Interviewer: The target is a HIT family protein from Actinomycetes, and the site is a largely loop-built surface mixing hydrophobic and polar residues.

The target sequence: MTVPKGWFSSVDRNCVFCAIVSGAMPASVVHEDEDLIAFCDLMPINRGHVLVVPKRHATNLAELPEETGALMFPLAQRLAARIRDSALPADGINLILADGRAAGQTVFHVHLHVIPRMVNDGFALHGGAREATRSDLDQVAGLLRANP

The starting minibinder, 82 residues long: SLFELFKKAKNFSEEQREKLKKILEKLAKEGDIPEKEAEFMIFAIDKLEDEETADEGVMNLLYVGSFFGKNEKLIKEVKELI

Here is the predicted structure of the unmutated complex.
């Protein structure tokens, strides 16, 4: 019985994306460089749903170096363009990053979804949206402004 | 397939989780599945106990299920367990 080299470099975390980065777990890779890997989602919303993933493990946005995050968005832009230029059906693209369990994060290694969308494809982004007052919006903005 | 069976892993009872770990240890000892993949799955099963990590445990099992989804002995043992 032979065990793939690199599989167990992530054993203590039990992180499947680290296993993909090391080559211990197979994936359908669409991009790889020194900092990032991108591969097809195992359970795609629509065909062409891919994940942009930092090679260095970061559980969430707070742990992700800003310079790594800065690399992720342009790659997602390029993948979106490739989807639009391909035979894959795409009337639109969603870029989604879930940070934390409440946002639906299920693998605790940062990943940016690139999701091809079609009209009436059954995926829904919102529920319960409500009109807000100007006063509440201004209060929220006050809470979020950076302090000098 | 293992994928289909593991989709329901959050519904496994504590008893089912313990039995599944013993099945994985047995199959690995007998050479029916690779030992390190069995260890990965056992760790993923342990994640199912905690609400904070259970979804990750399921995802880890689904990835293994898609990778080893034709192992008839493991499929049979998991089916009989649930």
């Amino acid at each position: 019985m032979t065990v793939p080299k690199g599989w167990f470099s992530s054993v203590d975390r039990n992180c499947v994306f680290c296993a993909i980065v090391s080559g211990a777990m197979p994936a359908s890779v669409v991009h790889e460089d020194e900092d990032l890997i991108a591969f097809c989602d195992l359970m795609p919303i629509n065909r062409g749903h891919v994940l942009v993933v930092p090679k260095r493990h970061a559980t969430n946005l707070a742990e992700l170096p800003e310079e790594t995050g800065a690399l992720m968005f342009p790659l997602a832009q390029r993948l979106a363009a490739r989807i639009r230029d391909s035979a894959l059906p795409a009337d639109g693209i969603n870029l989604i990053l879930a940070d934390g369990r409440a946002a639906g994060q299920t693998v605790f290694h940062v990943h940016l979804h690139v999701i091809p969308r079609m009209v009436n494809d059954g995926f829904a982004l919102h529920g319960g949206a409500r009109e807000a007052t100007r006063s509440d919006l201004d209060q929220v903005a006050g809470l979020l402004r950076a302090n000098p | 397939s293992l994928f289909e069976l593991f989709k329901k892993a959050k519904n496994f009872s504590e008893e089912q989780r313990e039995k599944l770990k013993k099945i994985l240890e047995k199959l690995a000892k007998e050479g029916d599945i690779p030992e390190k993949e069995a260890e990965f799955m056992i760790f993923a099963i342990d994640k199912l106990e905690d609400e904070e990590t259970a979804d990750e445990g399921v995802m880890n099992l689904l990835y293994v299920g898609s990778f080893f989804g034709k192992n008839e002995k493991l499929i049979k043992e998991v089916k009989e367990l649930i």

How much is known about this pair?

Designer: All structures and outcomes here come from computation, so they are plausible predictions that no measurement has confirmed.

Interviewer: Take F43→S/K47→M/N60→S in the binder. F43 and K47, on helix 3, rest against target N14, while N60, on helix 4, hydrogen-bonds to it.

Designer: The modelled interface improves, making this the incumbent, the design that further changes build on. S43 still meets target N14, M47 grazes it, and S60 brushes target V16. Less bulk around N14 may suit that loop, but no change can be credited alone.

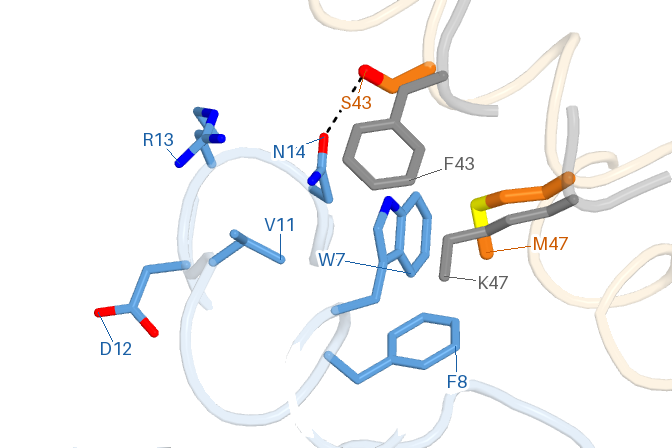
F43→S/K47→M near target R13 and N14, with old side chains in gray, new ones in orange and target residues in blue. In every panel, a dashed line is a polar contact in that particular model; the description keeps to bonds found in a majority of the models.

Interviewer: What about M47→F/M59→R/Y63→F? M47 grazes target N14, M59 lies against target V107, and Y63 covers target V16, F17, I20, M25 and L42.

Designer: That is predicted to diminish binding greatly, so the incumbent stays. The binder cannot be placed reliably. A charge beside hydrophobic V107 could be costly, though the changes cannot be separated.

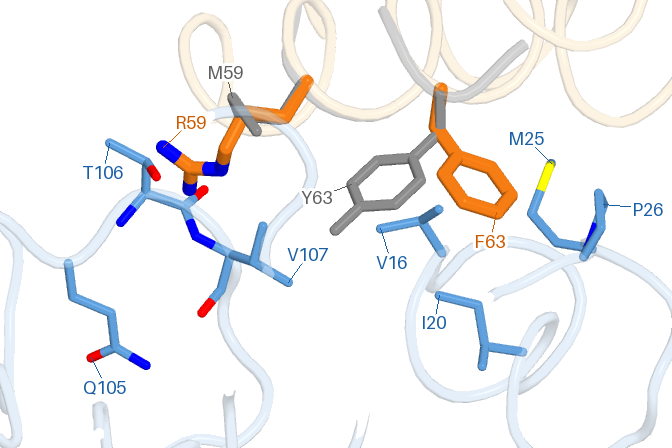
Y63→F/M59→R, overlaid on the earlier design's pose, near target V16, I20 and V107.

Interviewer: And E52→K/S60→E/F67→G? E52 forms a salt bridge with target R101, S60 brushes target V16, and F67 leans on target P26.

Designer: The modelled interface deteriorates sharply, and the set is dropped. No dependable binding arrangement emerges. Lysine might repel R101, and glycine removes a packing side chain while tending to loosen helices.

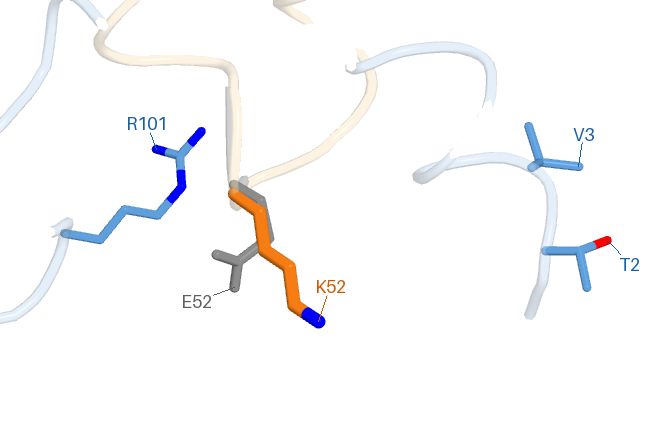
E52→K beside target T2, V3 and R101.

Interviewer: Consider S43→H/D50→Q/D55→H. S43 touches target N14, D55 touches target T106, and D50 has no lasting partner.

Designer: It is expected to hurt badly and is set aside. Yet H43 hydrogen-bonds to N14, H55 still meets T106, and Q50 stays free. The contacts do not explain the loss.

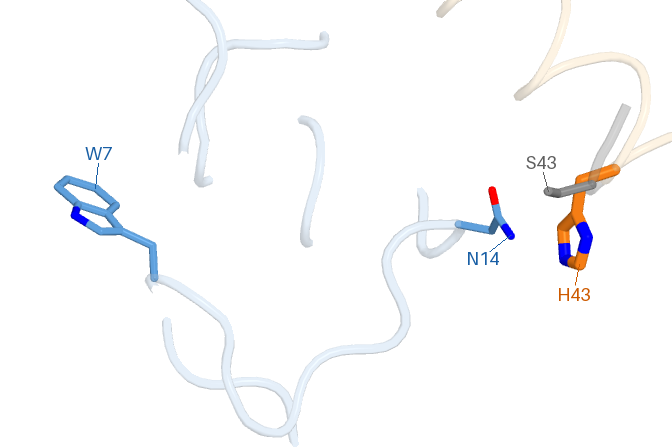
S43→H with target W7 and N14.

Interviewer: What does Y63→V do by itself? The tyrosine spans the hydrophobic patch around target V16, I20 and L42.

Designer: It is predicted to diminish binding severely, so tyrosine stays. Valine reaches only V16. New contacts elsewhere, with target A19 and M25, apparently cannot replace a ring broad enough to cover the patch.

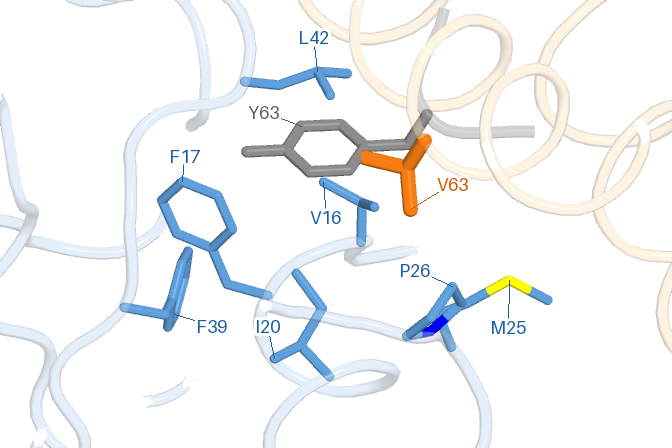
Y63→V among target V16, F17, I20, M25 and L42.

Interviewer: How about M59→H, where methionine lies against target V107?

Designer: That is expected to hurt, and the incumbent stands. Histidine keeps the contact, while binder Y63 loses target F17 and hydrogen-bonds to the backbone of target P26. A polar ring probably suits V107 less than a hydrophobic chain does.

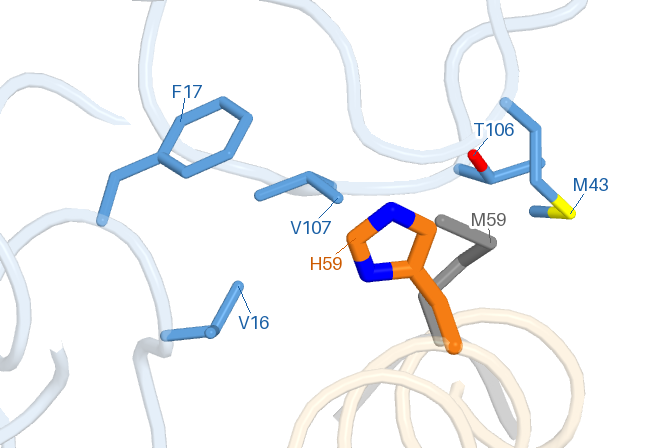
M59→H beside target T106 and V107.

Interviewer: And T53→Y? This threonine, early in helix 4, touches target F8.

Designer: The change is predicted to boost binding and joins the incumbent. Y53 settles against target F108, and binder F68 gains target M25 and P26. Pairing aromatic rings plausibly buries more surface.

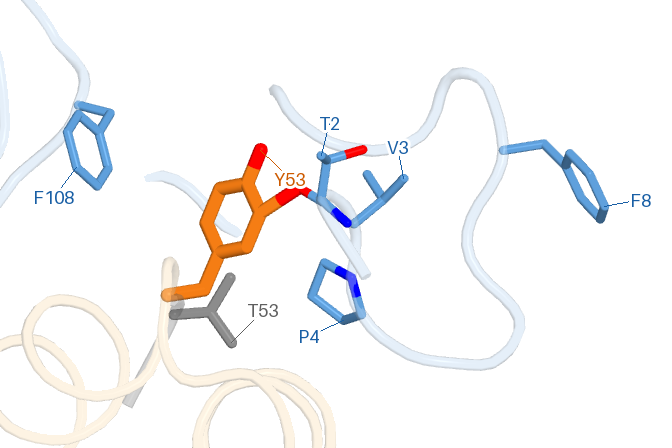
T53→Y near target F8 and F108.

Interviewer: Take K36→Y/S43→T/E56→D. K36 has no steady partner, and S43 now hydrogen-bonds to target N14. E56 lies along target V107 and F108, its backbone bonded to that of target T106.

Designer: The modelled interface deteriorates, so none is kept. Y36 reaches target M1, and T43 touches N14 without the hydrogen bond. D56 bonds to the backbones of T106 and F108 but loses the packing. Either loss might matter.

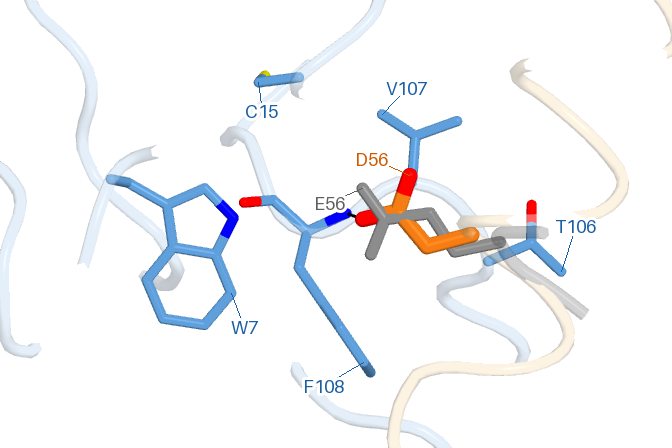
E56→D beside target T106, V107 and F108.

Interviewer: What of S43→K/Y53→K/F67→K? S43 bonds to target N14, Y53 meets target F108, and F67 touches target P26 and L42.

Designer: Together they are expected to hurt greatly, and the incumbent holds. The binder's placement becomes uncertain. Lost aromatic packing or added positive charge could be responsible, but no single lysine can be blamed.

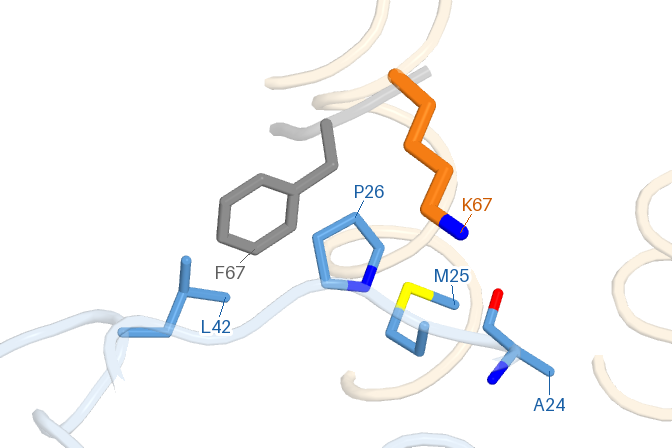
F67→K, overlaid on the earlier design's pose, near target A24, M25, P26 and L42.

Interviewer: And D50→F/F67→L/F68→M? D50 is free, F67 touches target P26 and L42, and F68 touches target M25 and P26.

Designer: This design is predicted to diminish binding and is left behind. F50 picks up target M1, V3, P4 and W7, but L67 retains only P26 and M68 disengages. The gains near the target's N-terminus seem not to repay those losses.

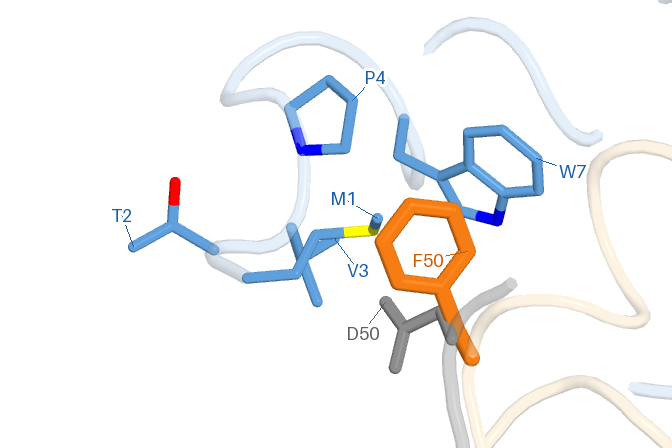
D50→F with target M1, V3, P4 and W7.

Interviewer: How does E56→M fare? The glutamate runs alongside target T106, V107 and F108.

Designer: It is expected to hurt, so glutamate remains. Methionine keeps those contacts and adds target W7 and C15, while binder F68 loses target M25 and P26. Extra local packing may come at the expense of fit farther along the helix.

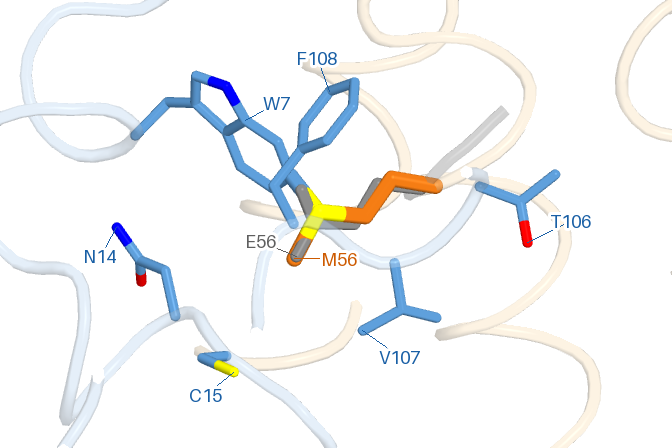
E56→M among target W7, C15, V107 and F108.

Interviewer: Consider M59→I/V64→A/S66→E. M59 meets target V107, while V64 and S66 just skim target M25 and L42, respectively.

Designer: The modelled interface improves, and all three carry forward. I59 keeps V107, A64 still skims M25, and E66 rests against L42, though binder E56 no longer packs against target F108. Isoleucine's hydrophobicity and glutamate's reach may both contribute, but neither is isolated.

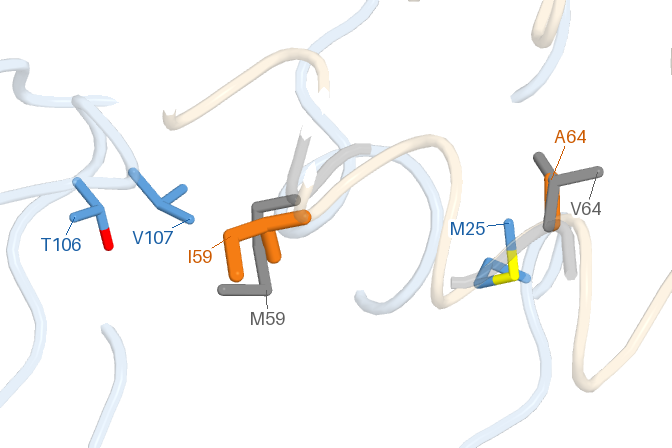
M59→I/V64→A near target M25, T106 and V107.

Interviewer: What about D55→T, where aspartate touches target T106?

Designer: That is predicted to diminish binding and is not retained. Threonine also touches T106, while binder F67 loses target L42. The negative charge may matter, although no salt bridge accounts for it.

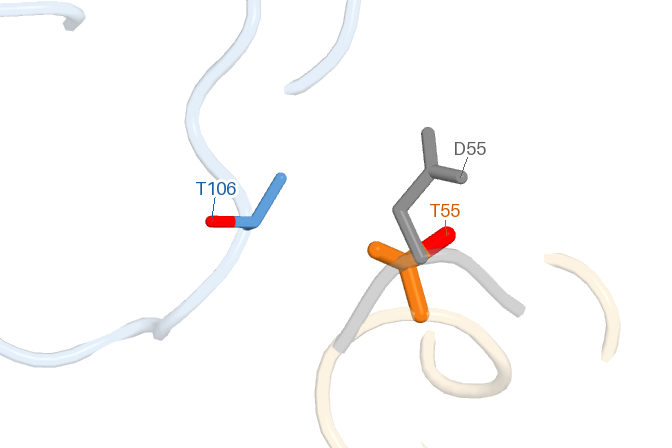
D55→T beside target T106.

Interviewer: And F40→V? This helix 3 ring covers target V16 and M25.

Designer: Here the modelled interface deteriorates, so phenylalanine stays. Valine keeps both partners, but binder F67 loses target L42 and binder F68 loses M25. The smaller side chain may let the helices settle less favorably.

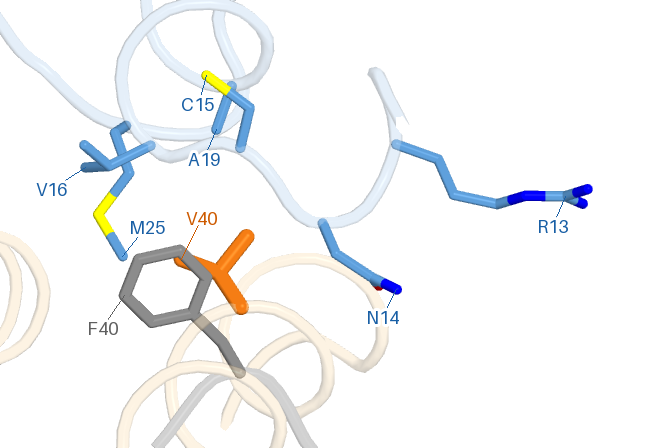
F40→V near target N14, V16 and M25.

Interviewer: What does D55→E do to the aspartate's contact with target T106?

Designer: Predicted binding is essentially unchanged, and the incumbent keeps aspartate. Glutamate touches T106 too. Set beside the threonine result, this suggests that charge matters more than length here.

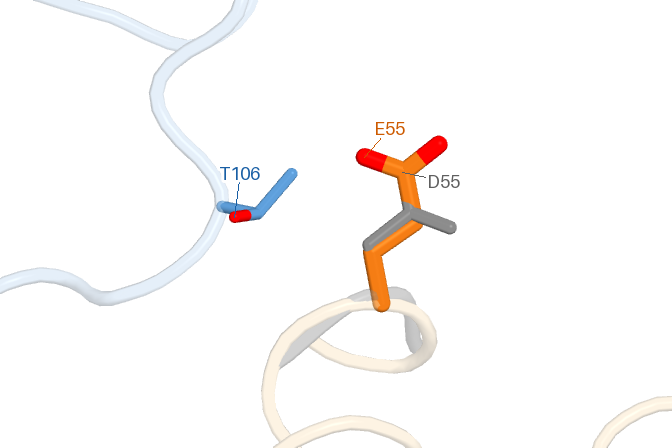
D55→E beside target T106.

Interviewer: Take F67→K alone. The ring now lies against target M25, P26 and L42.

Designer: It is expected to help and enters the incumbent. Lysine lies along M25 and P26 and hydrogen-bonds to the backbone of target A24. The binder shifts: its E52 gains target F108, while its Y63, E66 and F68 lose target F17, L42 and M25, respectively. A long chain with a polar tip seems to suit this edge. The earlier design containing K67 probably suffered from its other changes or its different background.

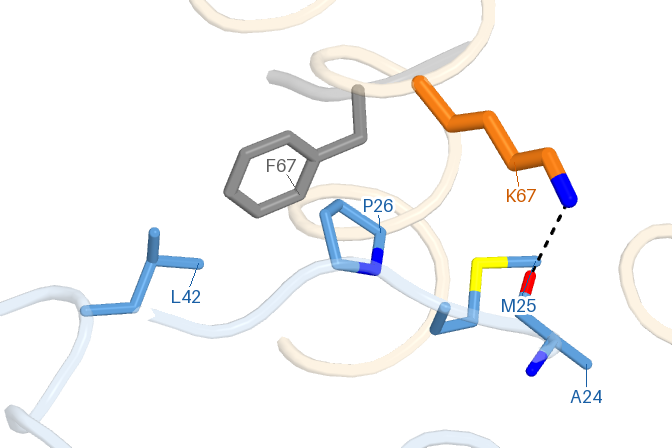
F67→K with target A24, M25, P26 and L42.

Interviewer: And E37→L? The glutamate only brushes target A24 and M25.

Designer: That is predicted to diminish binding, so it is dropped. Leucine grazes target W7 and M25. Binder K36 and F40 gain W7, but binder E52 loses target F108 and binder Y63 loses M25. Engaging W7 may disturb more useful packing.

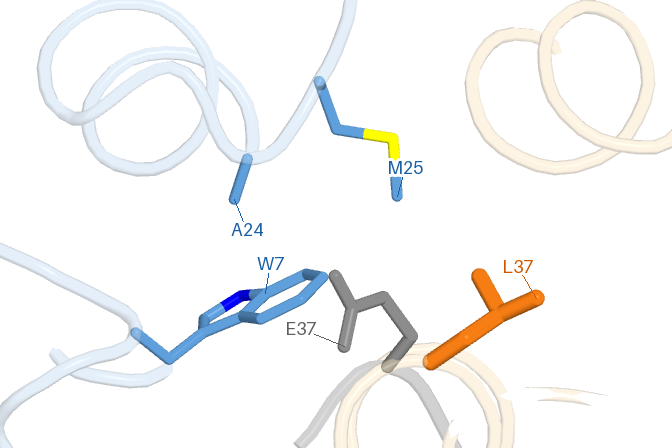
E37→L near target W7, A24 and M25.

Interviewer: Which design comes out best overall?

Designer: The one carrying F43→S/K47→M/T53→Y/M59→I/N60→S/V64→A/S66→E/F67→K. Its modelled interface improves greatly on the starting one and is predicted with confidence.

Its sequence: SLFELFKKAKNFSEEQREKLKKILEKLAKEGDIPEKEAEFMISAIDMLEDEEYADEGVISLLYAGEKFGKNEKLIKEVKELI

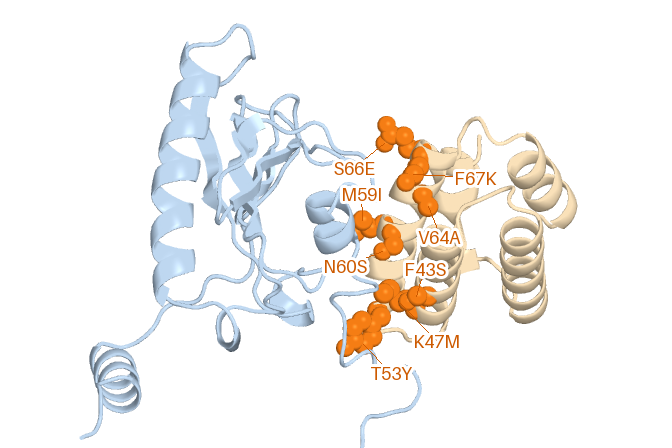
The final complex, with the target in pale blue, the binder in pale orange and side chains that differ from the start as orange spheres.

Interviewer: So what does this target want from a binder?

Designer: The predictions favor large aromatics over its hydrophobic patch: binder Y63 on target V16, I20, M25 and L42, and binder F40 on target N14, V16 and M25. Binder F3, never varied, covers target L42 and M43.

Along the target's T106 to F108 loop, they favor an aromatic at binder position 53, an acid at 55, glutamate at 56 with its hydrogen bonds to the target backbone, and an aliphatic chain at 59. Lysine at 67 combines packing with a bond to target A24. Serine at 43 appears to suit target N14, though that rests on combined changes.

They argue against shrinking binder positions 40 or 63 to valine, putting a polar residue at 59, or removing the acid at 55. Hydrophobic replacements that reach toward target W7, at binder positions 37, 50 or 56, all occur in designs with weaker predicted binding.